Q: The target is an antitoxin Xre/MbcA/ParS-like toxin-binding domain-containing protein.

Target sequence: MPLEDEYPGDADWQSTVELYKEDYLDEDAHTLAQALGGDLDLAVVLRGRRGLKEGLWWIERKVPALDNVRPVDCLEDPRLIRRLRTALMSMP

Starting nanobody, numbered sequentially along the chain: QVQLQESGGGLVQAGGSLRLSCAASGFTVSDYTMGWYRQAPGKEREFVAAILSHGITVYADSVKGRFTISRDNAKNTVYLQMNSLKPEDTAVYYCAAPDTEDEEFEPYWGQGTQVTVSS

Folding the sequences together gives this model.
Amino acid sequence: MPLEDEYPGDADWQSTVELYKEDYLDEDAHTLAQALGGDLDLAVVLRGRRGLKEGLWWIERKVPALDNVRPVDCLEDPRLIRRLRTALMSMP
Amino acid sequence: QVQLQESGGGLVQAGGSLRLSCAASGFTVSDYTMGWYRQAPGKEREFVAAILSHGITVYADSVKGRFTISRDNAKNTVYLQMNSLKPEDTAVYYCAAPDTEDEEFEPYWGQGTQVTVSS
Repeated sequence: MPLEDEYPGDADWQSTVELYKEDYLDEDAHTLAQALGGDLDLAVVLRGRRGLKEGLWWIERKVPALDNVRPVDCLEDPRLIRRLRTALMSMP
Repeated sequence: QVQLQESGGGLVQAGGSLRLSCAASGFTVSDYTMGWYRQAPGKEREFVAAILSHGITVYADSVKGRFTISRDNAKNTVYLQMNSLKPEDTAVYYCAAPDTEDEEFEPYWGQGTQVTVSS
């Protein structure tokens, strides 16, 4: 099954976002949002999981969990956004 | 072997301009996110700017509108054009590239180039 079919829903995504905002809504998150098409929610979760330097590198790699799609290429497709959110919520 | 060689630093008066260069070897700069960071004495290294492989540029708030990151793929070189320089821009500036041969993320850094802005 594609990873986006395992998406637990917008309520779970927003709960994850709010948890990360407690510690990681900072200048680095806003910088990552610039690279993520202005999506601050994605940015704050990525900021907390990888930090700015690793995050800027990661968003351009073909990620196996995303079926070798790059995170930056997910931003304009609602199905790929769900895939990216699911990966961020389920990966260590 | 990845190598990064920064140049272009120096002493400049406030309001002046400098252009930093980061010549890379061992990989193709246009395939990866390339970044500039800086470190003032007694402070932690901070992000300045990055250019993504597909050309999006991102900047720290403190430099946005004054600094421009760019690259020349034929020369395998990344630049930082610094305009309207302020004394608070005084720092050692480092070029950063990802470690493409190590599965554990650890950036490669250049040796740094000193920028000193006098009032």

A: Every structure and binding outcome here is computed, not measured.

Q: How would you classify the effect of T33L/I56R/T100I on affinity: enhancing, neutral or detrimental?

A: Enhancing, by prediction, so this variant becomes the incumbent, the design to build on. In CDR1, L33 gives up threonine's side-chain hydrogen bonds but still rests against target L56. In CDR2, R56 hydrogen-bonds to the backbone of target A35, where isoleucine only grazed Q34. Binder position 100 makes no lasting contact either way. No one substitution can be credited.

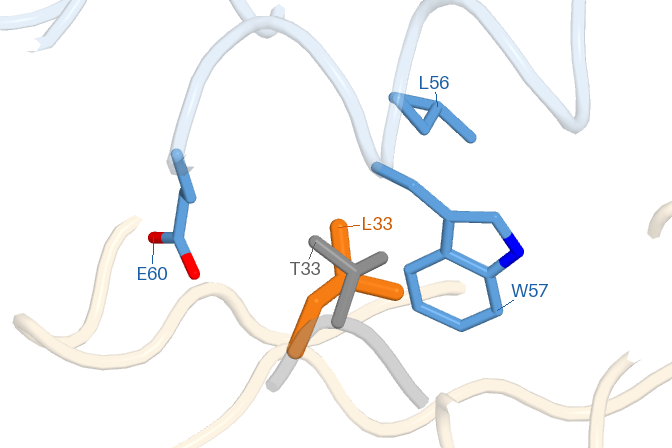
T33L beside target L56, W57 and E60, with the old side chain gray, the new one orange and target residues blue. In every panel, a dashed line is a polar contact in that particular model; some don't hold up in repeat predictions, and the text doesn't count them.

Q: Does L33F/S53P/P107Q hurt binding?

A: Yes, predicted binding suffers badly, with no reliable placement of the binder. The original residues touch target L56, E60 and K53. Proline has neither serine's hydroxyl nor a backbone NH, so it may break the hydrogen bonds to target E60.

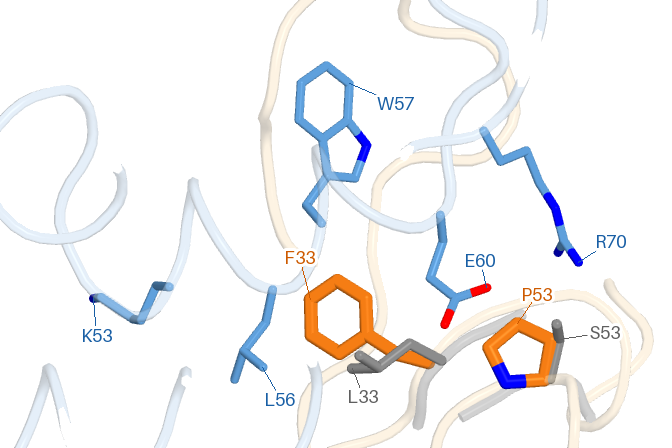
L33F and S53P near target K53, L56, W57, E60 and R70.

Q: What is the expected outcome of S53Y/V58Y relative to the incumbent?

A: Likely much impaired, and no convincing complex forms. Binder S53 hydrogen-bonds to target E60, while V58 nestles against the target helix bearing T31, Q34 and A35. Tyrosine may be too bulky at either site or both.

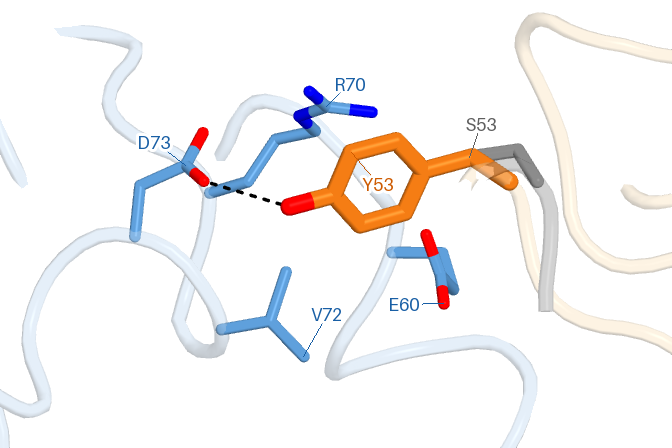
S53Y with target E60, R70, V72 and D73.

Q: Does S53R/H54I/D102E disrupt association with the target?

A: No, modelled association is promoted, and all three carry forward. R53 keeps the backbone hydrogen bond to target E60 and adds a salt bridge to D73, despite the like charge of nearby target R70. In CDR3, E102 gains a backbone hydrogen bond to target R61. I54 makes no stable contact, and histidine made little. Either new polar contact could contribute.

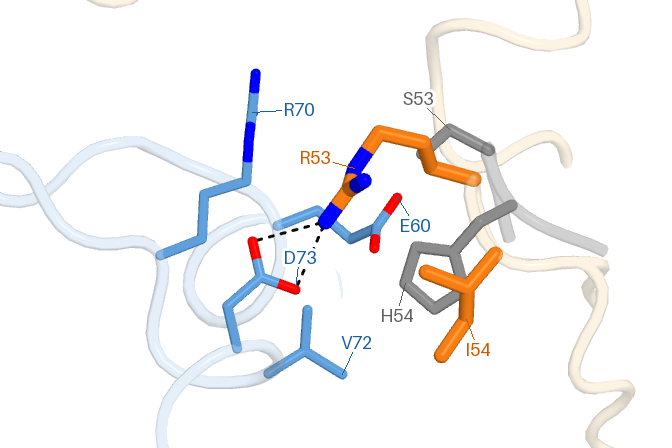
S53R and H54I with target E60, R70, V72 and D73.

Q: Is L52V/R56P/V58L enhancing, neutral or detrimental?

A: Strongly detrimental in the prediction, which finds no dependable binding mode. All three original CDR2 residues lean on target A35, so changing them together plausibly spoils the fit against that helix.

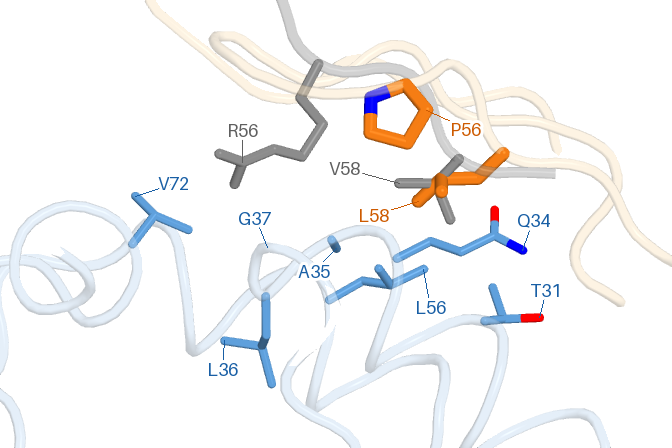
V58L and R56P near target T31, Q34, A35 and L56.

Q: Does I100P hurt binding?

A: No, predicted binding is essentially unchanged, and the incumbent stays. Neither side chain holds a contact with the target in this design.

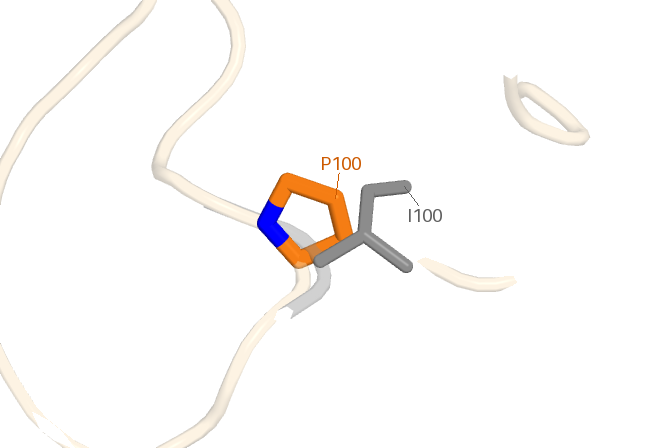
I100P, with no target residue near enough to draw.

Q: How is V58L/Y59L expected to compare with the incumbent?

A: Likely severely impaired. L58 still meets target Q34 and A35 but loses T31, and binder R56 no longer lies against A35. L59 retains the backbone hydrogen bond to target Q34, which points toward the longer side chain at 58 without proving it responsible.

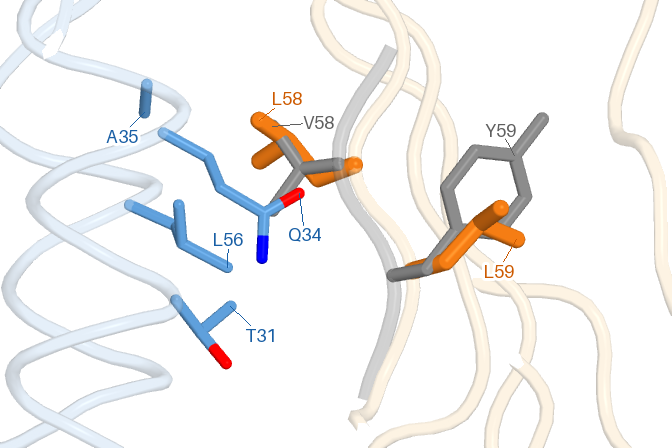
V58L and Y59L with target T31, Q34, A35 and L56.

Q: Does P98A disrupt association?

A: No, association is predicted to improve, and A98 is kept. Both residues contact target W57, so the differences lie elsewhere. Binder I54 now engages target E60 and V72, and binder I100 reaches E60, although L33 loses its packing against E60 and R53 its salt bridge to target D73. Removing proline's constraint may let CDR3 settle better.

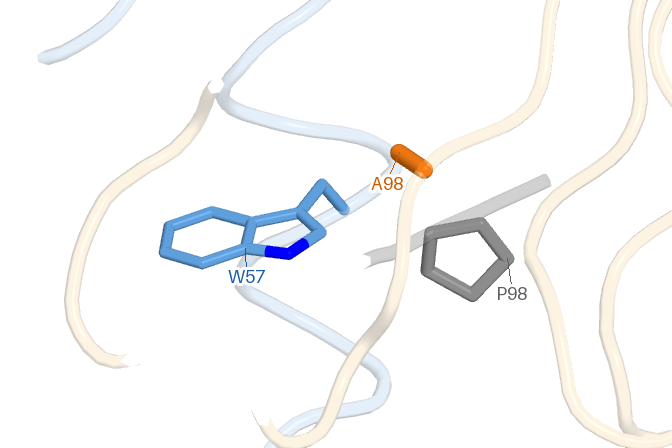
P98A beside target W57.

Q: How would you classify I54R/E101W/E102S?

A: Detrimental to predicted affinity. R54 gains a salt bridge to target D73 but gives up the V72 contact and the backbone hydrogen bond to E60. W101 stays peripheral, and S102 keeps its backbone bond to target R61, while binder I100 loses its own. The new charge pair apparently cannot repay those losses.

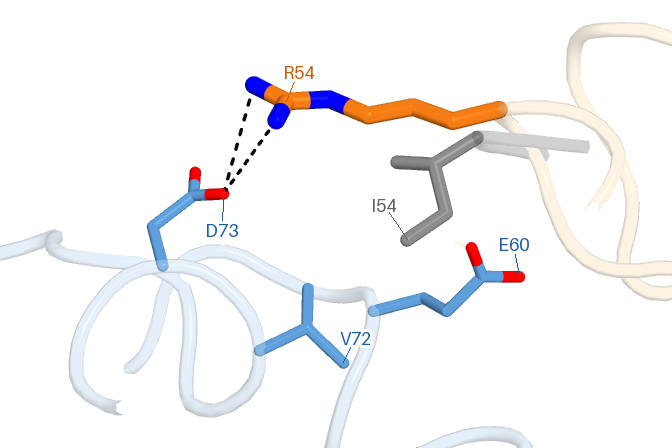
I54R with target E60, V72 and D73.

Q: Does I100P/P107M hurt binding?

A: No, it helps in the model, giving a new incumbent. P100 spreads over target W57, E60 and R61, where isoleucine packed only against E60. M107 reaches target K53, which proline was no longer contacting, and its flexible nonpolar chain may suit lysine's hydrocarbon stem. I100P alone was neutral before P98A, so the gain could reflect methionine, the altered loop or both.

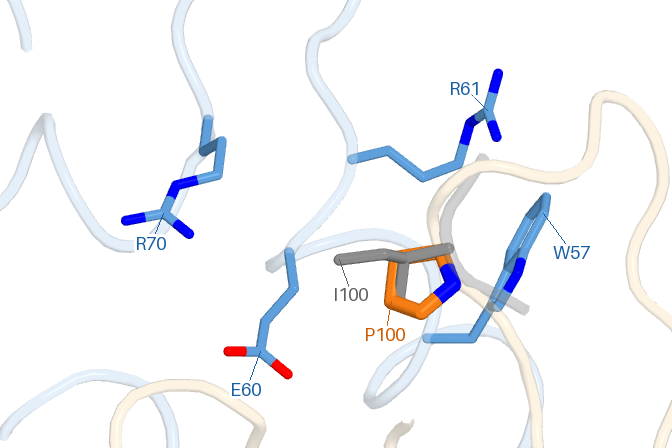
I100P with target W57, E60, R61 and R70.

Q: What outcome is expected for L52F/D99S/E102S?

A: Likely impaired. F52 adds contacts with target A35 and L56, but binder I54, R56 and A98 lose their packing against target V72, A35 and W57, respectively. Both serines preserve the backbone hydrogen bonds. The ring may displace its neighbours, though removing two negative charges could also matter.

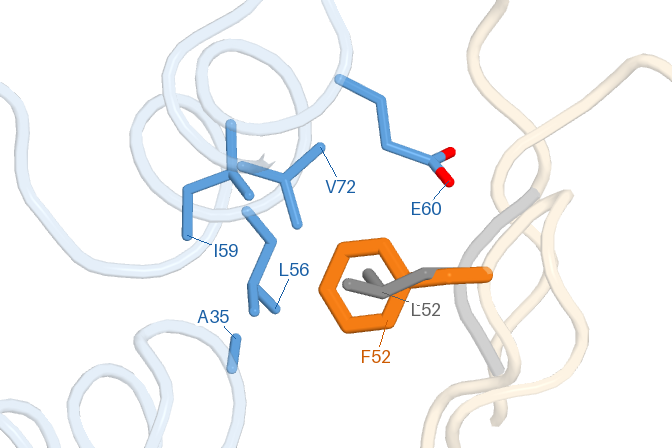
L52F among target A35, L56, I59, E60 and V72.

Q: Does L33Y/E101W disrupt association?

A: Yes, modelled association is heavily disrupted. Y33 keeps target L56 but loses W57, as does binder P100. W101 finds target K62, whereas glutamate only brushed R61. Tyrosine may crowd a nonpolar patch that leucine fits.

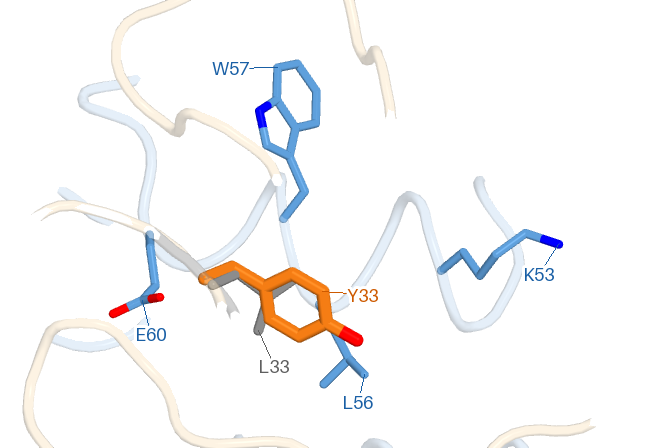
L33Y near target K53, L56, W57 and E60.

Q: Is V58H enhancing, neutral or detrimental?

A: Sharply detrimental by prediction, leaving no trustworthy bound structure. This substitution isolates binder position 58. The space against target T31, Q34 and A35 seems to suit compact valine far better than a larger, polar ring.

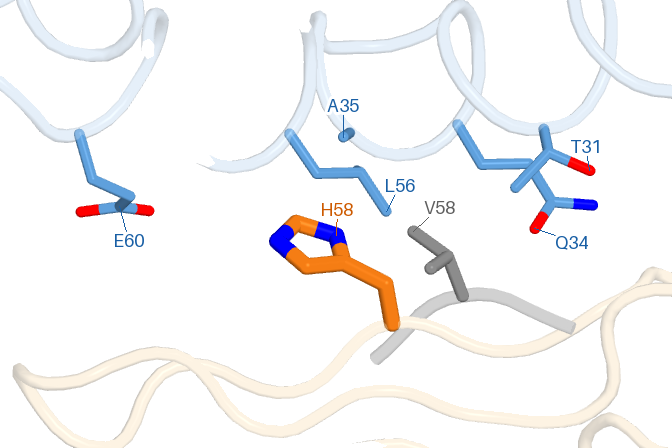
V58H with target T31, Q34, A35, L56 and E60.

Q: Does T57H/P100Q/F105N hurt binding?

A: Yes, it hurts predicted binding. Q100 adds hydrogen bonds to target L56, W57 and E60, and N105 adds one to E54. However, N105 loses target K53, and binder A98 loses target W57. Binder position 57 still only skims target Q34. Burying polar groups means stripping their water, a cost the new bonds may not cover.

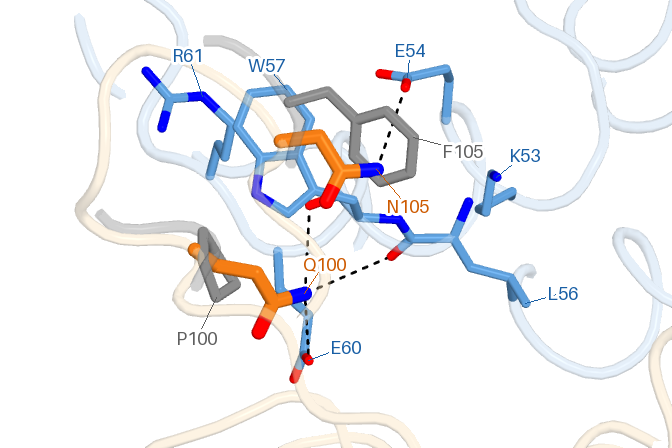
P100Q and F105N with target K53, E54, L56, W57, E60 and R61.

Q: What is the expected outcome of Y59F?

A: Likely comparable to the incumbent, which stays. The hydrogen bond to target Q34 comes from the binder's backbone and survives, so the hydroxyl appears dispensable.

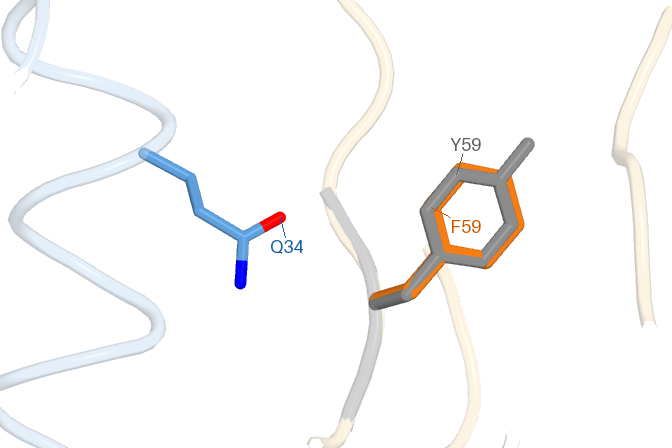
Y59F beside target Q34.

Q: Does I54L/E104I/F105Y disrupt association?

A: Yes, predicted association weakens. L54 loses target V72 and the backbone bond to E60, and binder P100 loses its backbone bond to target R61, although E101 gains a salt bridge to target R70. Y105 keeps phenylalanine's partners, and position 104 remains marginal. Isoleucine's branching may matter at 54, but it is not tested alone.

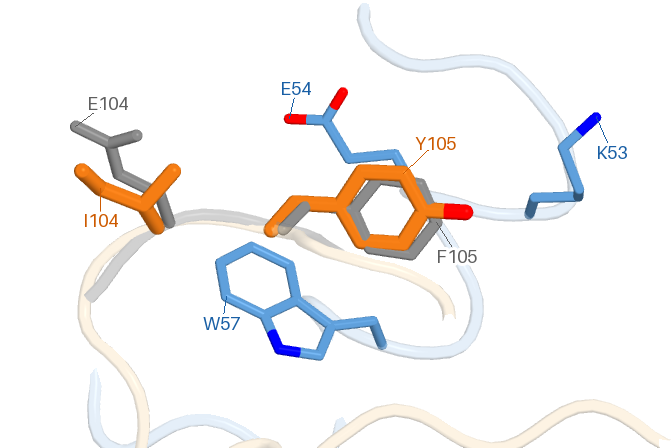
F105Y and E104I near target K53, E54 and W57.

Q: How would you classify R56I/E101D?

A: Neutral for computed affinity, so it is not adopted. I56 loses arginine's hydrogen bond and close contact with target A35, while binder V58 gains target L56, perhaps compensating. D101, like glutamate, hardly reaches target R61.

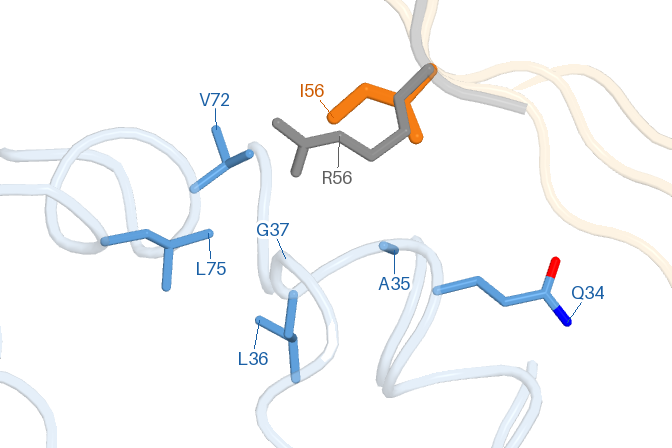
R56I near target Q34, A35, V72 and L75.

Q: Which design is best overall?

A: The incumbent carrying T33L/S53R/H54I/I56R/P98A/T100P/D102E/P107M. It is predicted to bind far better than the start, with a confidently modelled interface.

Final sequence: QVQLQESGGGLVQAGGSLRLSCAASGFTVSDYLMGWYRQAPGKEREFVAAILRIGRTVYADSVKGRFTISRDNAKNTVYLQMNSLKPEDTAVYYCAAADPEEEEFEMYWGQGTQVTVSS

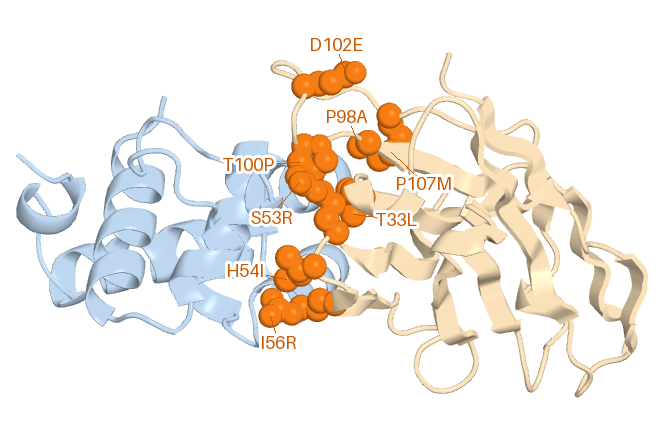
The final complex, with the target pale blue, the binder pale orange and side chains that differ from the start as orange spheres.

Q: What does this target want from a binder?

A: The predictions favor nonpolar cover for the target helix running from L52 to E60. Binder L33, A98, P100 and F105 surround target W57. Binder M107 joins framework Y37 and W109 at target K53, and binder F47 covers target T31, L52 and L56, though those framework positions are never varied.

In CDR2, they favor small, branched V58 against target T31, Q34 and A35, with binder L52, R53 and I54 around target E60. Hydrogen bonds from the binder's backbone to target Q34, W57, E60 and R61 suggest that loop shape matters too. Binder positions 56 and 59 tolerate some change.

The clearest thing to avoid is enlarging position 58, since every variant that does so fares far worse. Aromatics at 33, 52 or 53, proline at 53 or 56, and polar replacements at 100 and 105 in the final CDR3 also look unfavorable, though that evidence comes from combined substitutions. Extra hydrogen bonds or salt bridges are no assurance of better predicted binding when existing packing is lost.